# Recognizing a helix and a strand edge on a cytoplasmic protein

A surface where a helix lies beside a β-strand poses a mixed chemical problem. A partner must cover nonpolar side chains of uneven height while accommodating the charges and backbone polar groups around them. Here that surface belonged to a target identified only as a cytoplasmic protein, possibly a single domain of it, and the partner was an 84-residue minibinder.

Target sequence: MNHSEQTLRLTGTGPTKERAFGAVMRQVQSAAAGKDGGVTFRVEPLALEVVSAAEHRRTERFLGVLFPRKRVHYEITMKVRVRITSLDLDSVDFAVREERLKLTQHLLHMR

Starting binder sequence: HSSSSRKTAYLFPLELNGKDQVLIVLVDENGDVVGVKLVPPKKIKGLKGYLVRIITKNRELGEEVAKSLEKQGIEYEVEYVESQ

A model of the two together, with the target as the first chain:
């Protein structure tokens, strides 16, 4: 098992603060796994830092001026330090087994 | 060393807009995030069955979170990280 650490810079958005943070944290696994080239077993968040947090507000209107609707969404950028536990595929020794002879012998003897 | 995957709750105390909050990240045995919650320290619940880790930049807030867990009889580990 190999352990490594990375710092990921991730941005998440959502209609609530909780969902914006959730969008960041759900990216952690996929953002880390693609960088090692090995089989990722676990990605653990070790630390986080909120780099920016913004609340975006706008008013949407039907027919230009009718029925104004206020829309809010949150945008959060974080640095997330993670520990990655992975298996190095090159460190695994595979035994070579010949199976075609057994299948061929079986078929030949079925008569 | 155990390589077993256990479901884990990571608790990140933080101050957001002048309010003390805890970001709770729930991770299953496969390492996938299955839940994210943002709650005040006194409103922490739903951690039964998780290995609980508090990762905090703020000793006072971390201790408040720890006290909330102790009231619930939840075992936890604490890691203090440097503030920036």
């Amino acid at each position: 098992m190999n352990h490594s650490e990375q710092t990921l810079r991730l941005t998440g958005t959502g209609p609530t603060k909780e969902r914006a943070f959730g969008a960041v944290m759900r990216q952690v696994q996929s953002a880390a796994a693609g960088k090692d080239g090995g089989v990722t077993f676990r990605v653990e968040p070790l630390a986080l830092e909120v780099v920016s947090a913004a609340e975006h507000r706008r008013t949407e209107r039907f027919l230009g001026v009718l029925f104004p609707r206020k829309r809010v969404h949150y945008e959060i950028t974080m640095k997330v330090r993670v520990r990655i536990t992975s298996l190095d595929l090159d460190s695994v020794d595979f035994a070579v087994r010949e199976e075609r002879l057994k299948l061929t012998q079986h078929l030949l003897h079925m008569r | 060393h155990s390589s077993s995957s256990r479901k884990t709750a990571y608790l990140f105390p933080l101050e957001l807009n002048g309010k003390d909050q805890v970001l709770i990240v729930l991770v299953d045995e496969n390492g996938d995030v299955v839940g994210v919650k943002l709650v005040p320290p006194k409103k922490i619940k739903g951690l039964k069955g998780y290995l609980v880790r508090i990762i905090t930049k703020n000793r006072e807030l971390g201790e408040e979170v720890a006290k909330s867990l102790e009231k619930q009889g939840i075992e936890y580990e604490v890691e203090y990280v440097e503030s920036q």

All structures and binding outcomes here were computed predictions, and none was measured.

In the starting model, the binder laid a β-sheet across the site. Its L23, V25, V36 and L38 met the target helix bearing K17, E18, F21, G22 and M25, while its T8, Y10, F12, I55 and K57 met the target stretch from R42 to L48. A script chose the mutations, and each was made on the running best, initially the starting binder.

## Trial 1: L16N

Given L16N, the variant was expected to roughly equal the running best in binding the target. Binder L16, on the first strand, had only grazed target F21. Asparagine made no lasting contact, and binder V36 lost its packing against target M25, at little apparent cost. The mutation was not kept.

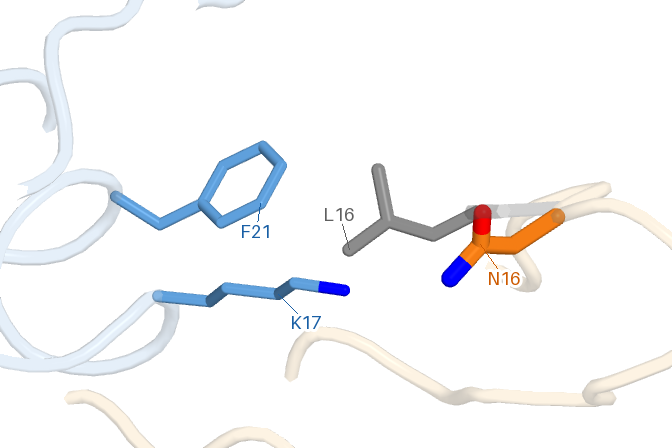
Binder L16N near target K17 and F21, with the old side chain in gray, the new one in orange and target residues in blue. These views use one predicted model apiece and draw its polar contacts as dashes; the text goes by what most predictions agree on, which may be fewer bonds.

## Trial 2: L38V

With L38V installed, the design was predicted to be a far inferior binder. From the third strand, binder L38 had packed against target K17, E18 and F21 and made a backbone hydrogen bond to E18. The variant could not be placed reliably on the target. Valine is shorter and branches nearer the backbone, so it probably lacked the reach to cover this part of the helix. Leucine stayed.

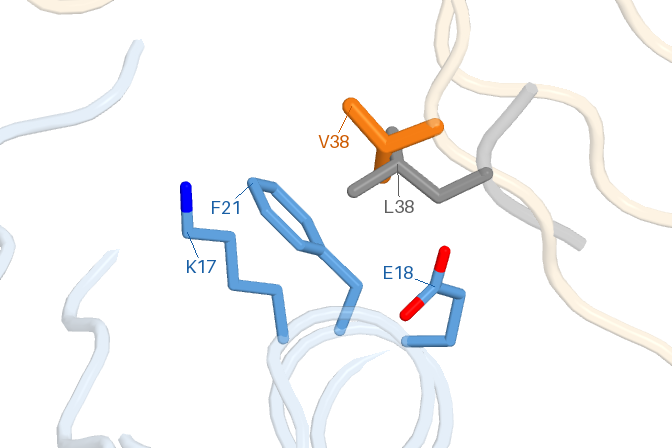
Binder L38V beside target K17, E18 and F21.

## Trial 3: N17L

The binder bearing N17L was modelled to engage the target about as tightly as the running best did. In this binder loop, asparagine and leucine alike only brushed target K17. The added nonpolar surface apparently found little to bury itself against, and the mutation was set aside.

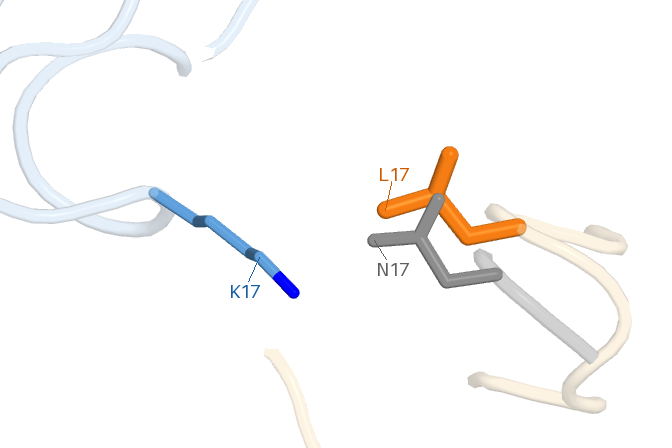
Binder N17L near target K17.

## Trial 4: S3D

In the S3D variant, predicted recognition of the target was essentially intact. Neither serine nor aspartate held a contact from this loop near the binder's amino terminus, so the new negative charge had no evident partner. Serine was retained.

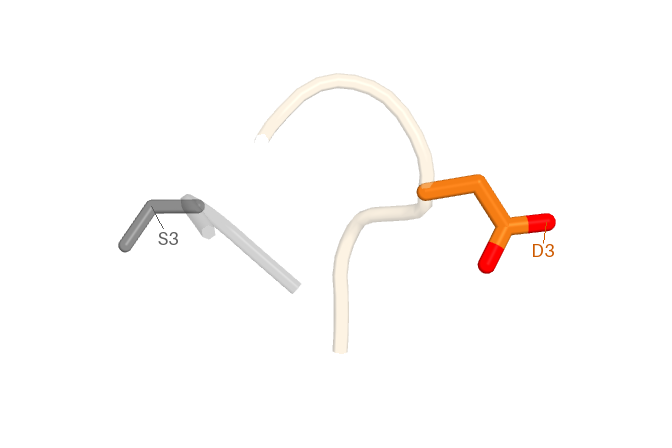
Binder S3D, with the old binder laid onto the new pose and no target residue close enough to draw.

## Trial 5: N30Y

The computed outcome of N30Y was a complex of about the same stability. Binder loop residue N30 had skimmed target F41, and tyrosine did no more. Two aromatic rings can pack favorably, but proximity alone did not produce such packing here. The running best stood.

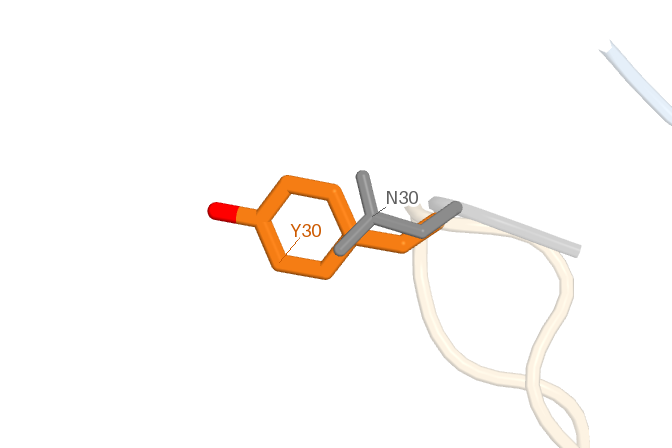
Binder N30Y, with no target residue near enough to be shown.

## Trial 6: K57I

Given K57I, the variant was expected to fall short of the running best in binding the target. Binder K57, in a loop, had donated a hydrogen bond to the backbone of target L48. An isoleucine side chain cannot do that, which may explain the loss, although the variant's placement was too uncertain to confirm it. Lysine stayed.

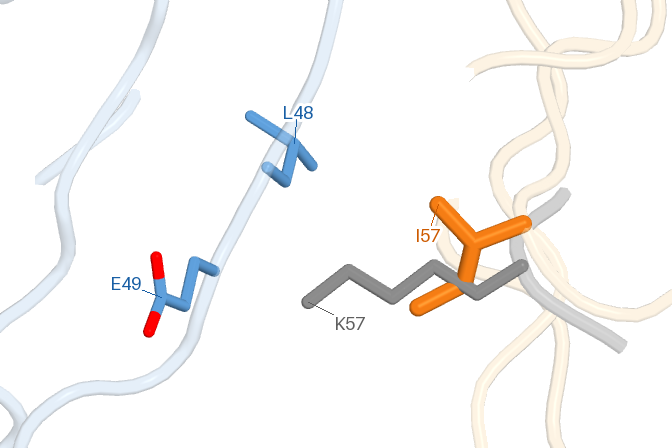
Binder K57I beside target L48 and E49.

## Trial 7: V36K

With V36K installed, the design became a much poorer binder in the prediction. Binder V36, on the third strand, had rested against target G22 and M25. Glycine has no side chain and leaves a shallow hollow on a helix, where a long, charged lysine would probably be both crowded and deprived of water. No dependable bound arrangement emerged, and the mutation was dropped.

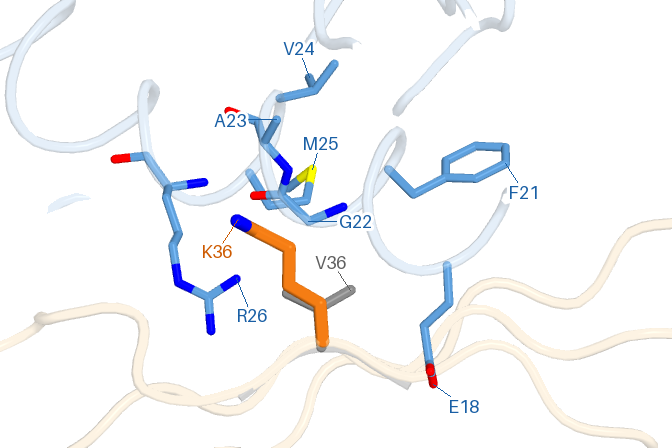
The V36K variant laid onto the earlier design's pose, with target E18 and F21 through R26.

## Trial 8: F12K

The binder bearing F12K was predicted to engage the target far less tightly than the running best did. Binder F12, on the first strand, had covered target P45, A47 and L48. The lysine variant gave no trustworthy model of the complex, plausibly because a flexible, charged chain could not replace a broad ring on this nonpolar patch. Phenylalanine was retained.

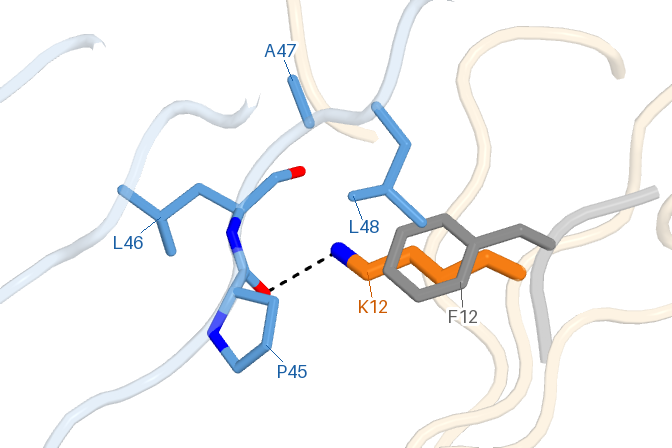
Binder F12K against target P45, L46, A47 and L48.

## Trial 9: L16K

In the L16K variant, computed recognition of the target was poorer. The light contact of binder L16 with target F21 gave way to an uncertain binding mode. Since asparagine had been tolerated here, losing leucine seemed an insufficient explanation. Lysine's positive charge may instead have been unwelcome near target K17. The mutation was discarded.

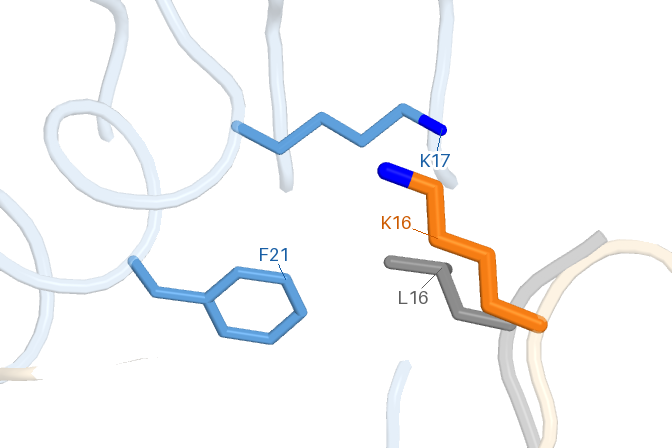
The L16K variant laid onto the earlier design's pose, near target K17 and F21.

## Trial 10: V33I

The predicted outcome of V33I was a more stable complex. From a binder loop, V33 had only just reached target M25 and R26. Isoleucine packed against M25 and made a backbone hydrogen bond to target Q29, while binder L23 gained packing against target L48. One extra carbon seemed to close a gap, and the backbone bond suggested a small adjustment in fit. V33I was carried forward in the new running best.

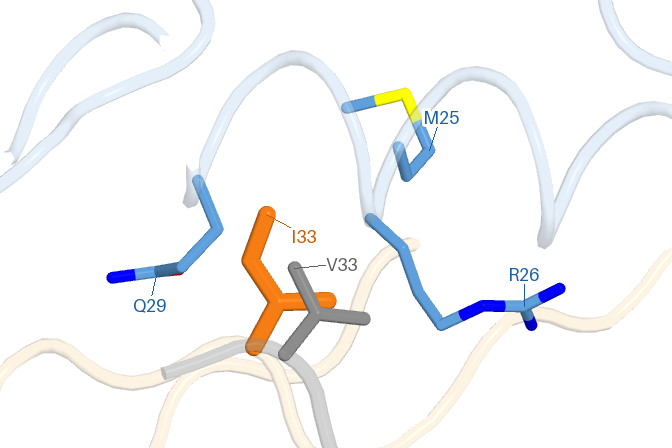
Binder V33I beside target M25, R26 and Q29.

## Trial 11: V36L

Given V36L, the variant was expected to fall far short of the running best in binding the target. Binder V36 now lay against target F21, G22 and M25, and leucine kept F21 and M25 but lost G22. Elsewhere, binder I33 gained packing against target Q29, and binder T8 lost its hydrogen bond to target R42. The longer side chain may have propped the sheet away from the glycine hollow. Valine stayed.

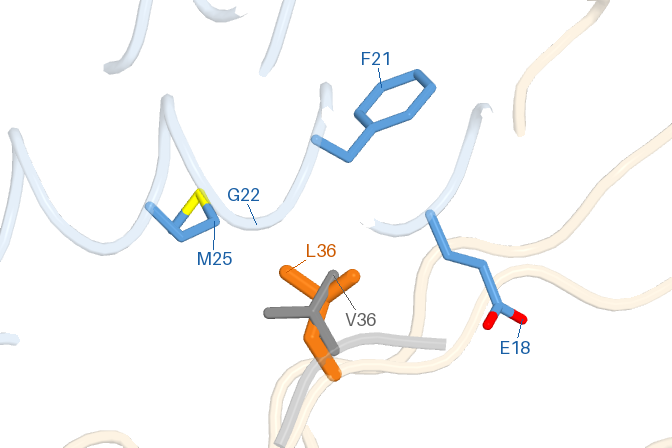
Binder V36L facing target E18, F21, G22 and M25.

## Trial 12: V36F

With V36F installed, the design was computed to be a greatly inferior binder. Valine's fit against target F21, G22 and M25 was replaced by no well-defined complex. Phenylalanine is also nonpolar, so its bulk was the likelier cause. The mutation was not kept.

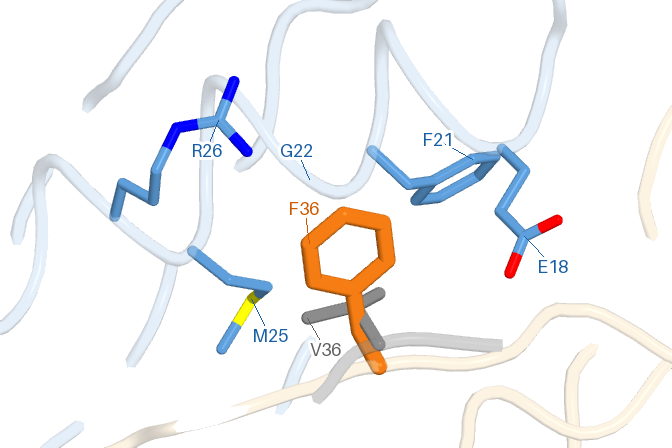
Binder V36F with target E18, F21, G22, M25 and R26.

## Trial 13: N30Q

The binder bearing N30Q was expected to hold the target about as tightly as the running best did. Glutamine extended the loop's amide by one carbon, yet its contact with target F41 remained as marginal as asparagine's. The running best was unchanged.

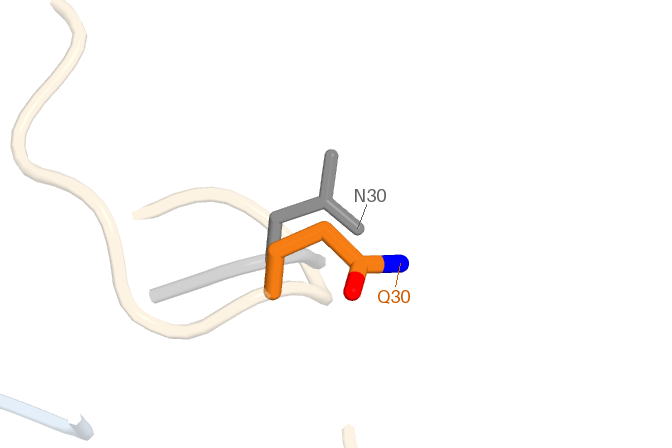
Binder N30Q, with no target residue within drawing range.

## Trial 14: V36D

In the V36D variant, predicted recognition of the target was far poorer. Where valine had met target F21, G22 and M25, aspartate yielded no credible placement. The two are similar in size, which pointed to the cost of burying a carboxylate, perhaps compounded by nearby target E18. Valine was retained.

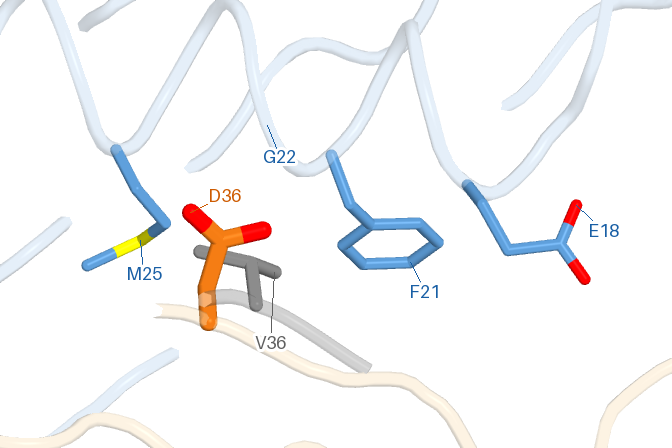
Binder V36D facing target E18, F21, G22 and M25.

## Trial 15: N17R

N17R left the modelled stability of the complex about unchanged. The binder loop exchanged a glancing contact with target K17 for equally slight ones with target A53, A54 and E55, without a steady salt bridge. The hydrogen bond from binder T8 to target R42 disappeared with no clear penalty, suggesting that it contributed little. The mutation was set aside.

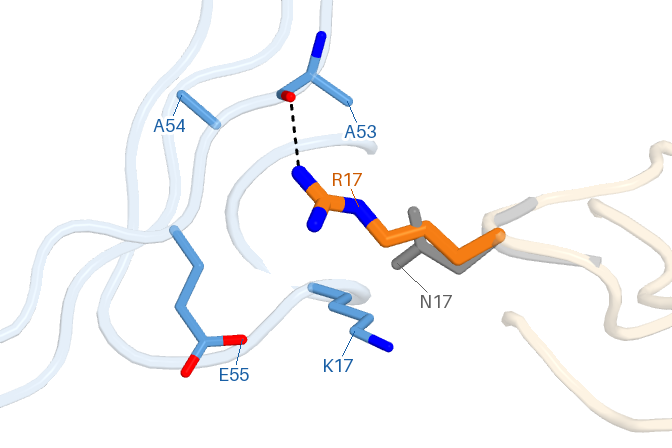
Binder N17R near target K17, A53, A54 and E55.

## Trial 16: Y10L

Given Y10L, the variant was expected to surpass the running best in binding the target. Binder Y10, on the first strand, had hydrogen-bonded to target E44 and packed against E44 and P45. Leucine kept only the P45 packing, and binder T8 lost its bond to target R42. These losses did not explain the gain, though leucine may have covered the proline while leaving E44 freer for water or another partner. Y10L joined V33I in the running best.

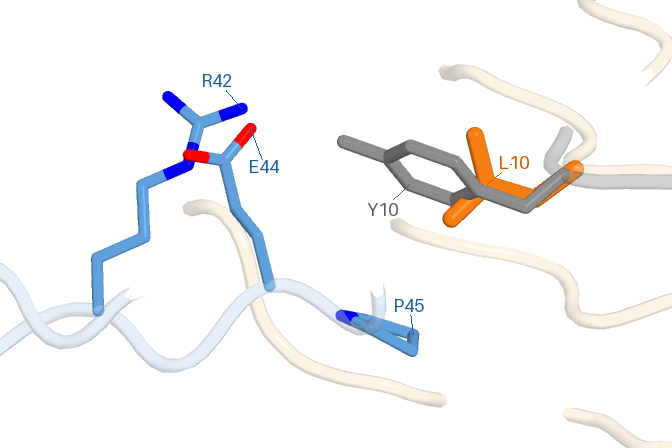
Binder Y10L beside target R42, E44 and P45.

## Trial 17: L23F

With L23F installed, the design was predicted to be a superior binder. On the second strand, binder L23 had contacted target F21 and L48. Phenylalanine kept F21 and reached target V50, I76 and M78, while binder L14 took up the packing against L48. Binder L16 and L38 both lost their packing against F21. The larger ring apparently repaid those losses by filling nonpolar space between the target's helix and sheet. L23F was kept.

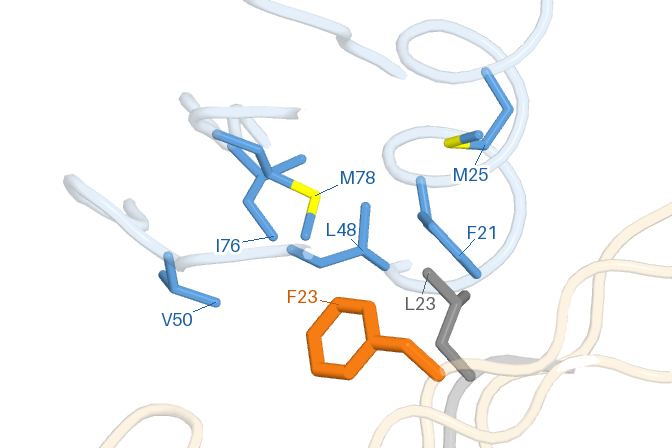
Binder L23F among target F21, M25, L48, V50, I76 and M78.

## The design with Y10L, L23F and V33I

The overall best carried these three mutations. It was predicted to bind far better than the starting design, and its interface was modelled with confidence.

Final binder sequence: HSSSSRKTALLFPLELNGKDQVFIVLVDENGDIVGVKLVPPKKIKGLKGYLVRIITKNRELGEEVAKSLEKQGIEYEVEYVESQ

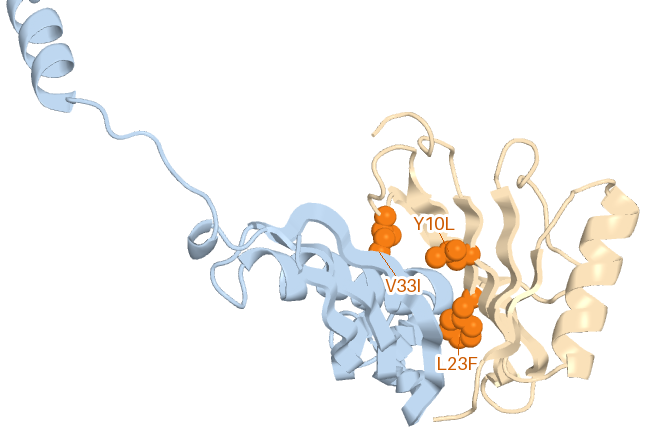
The whole final complex, with the target in pale blue, the binder in pale orange and the side chains that differ from the start as orange spheres.

## What the target asked of a binder

The predictions favored a continuous nonpolar face, with each side chain sized to its place. Binder F23 spanned target F21, V50, I76 and M78, and binder F12 covered target P45, A47 and L48. Binder leucines 10, 14 and 16 met target P45, L48 and V50, respectively. Along the target helix, binder V25 lay against M25, compact V36 fitted over G22, and L38 reached K17 and E18. Isoleucine was preferred to valine at binder position 33, although its new contacts were not among the main ones in the final model.

Polar contacts varied in their apparent worth. The final model included a backbone hydrogen bond from binder L38 to target E18 and a salt bridge from binder R53 to target E44. Lysine was favored over isoleucine at binder position 57 when tested, whereas the hydrogen bonds of binder T8 and Y10 seemed dispensable. The substitutions tried at binder loop positions 3, 17 and 30 made little difference.

The changes to avoid, according to the predictions, were lysine at binder positions 12 and 16, shortening leucine 38 to valine, and either charge or extra bulk at position 36. They favored added nonpolar volume where the target appeared to have room, and a small nonpolar side chain opposite its glycine.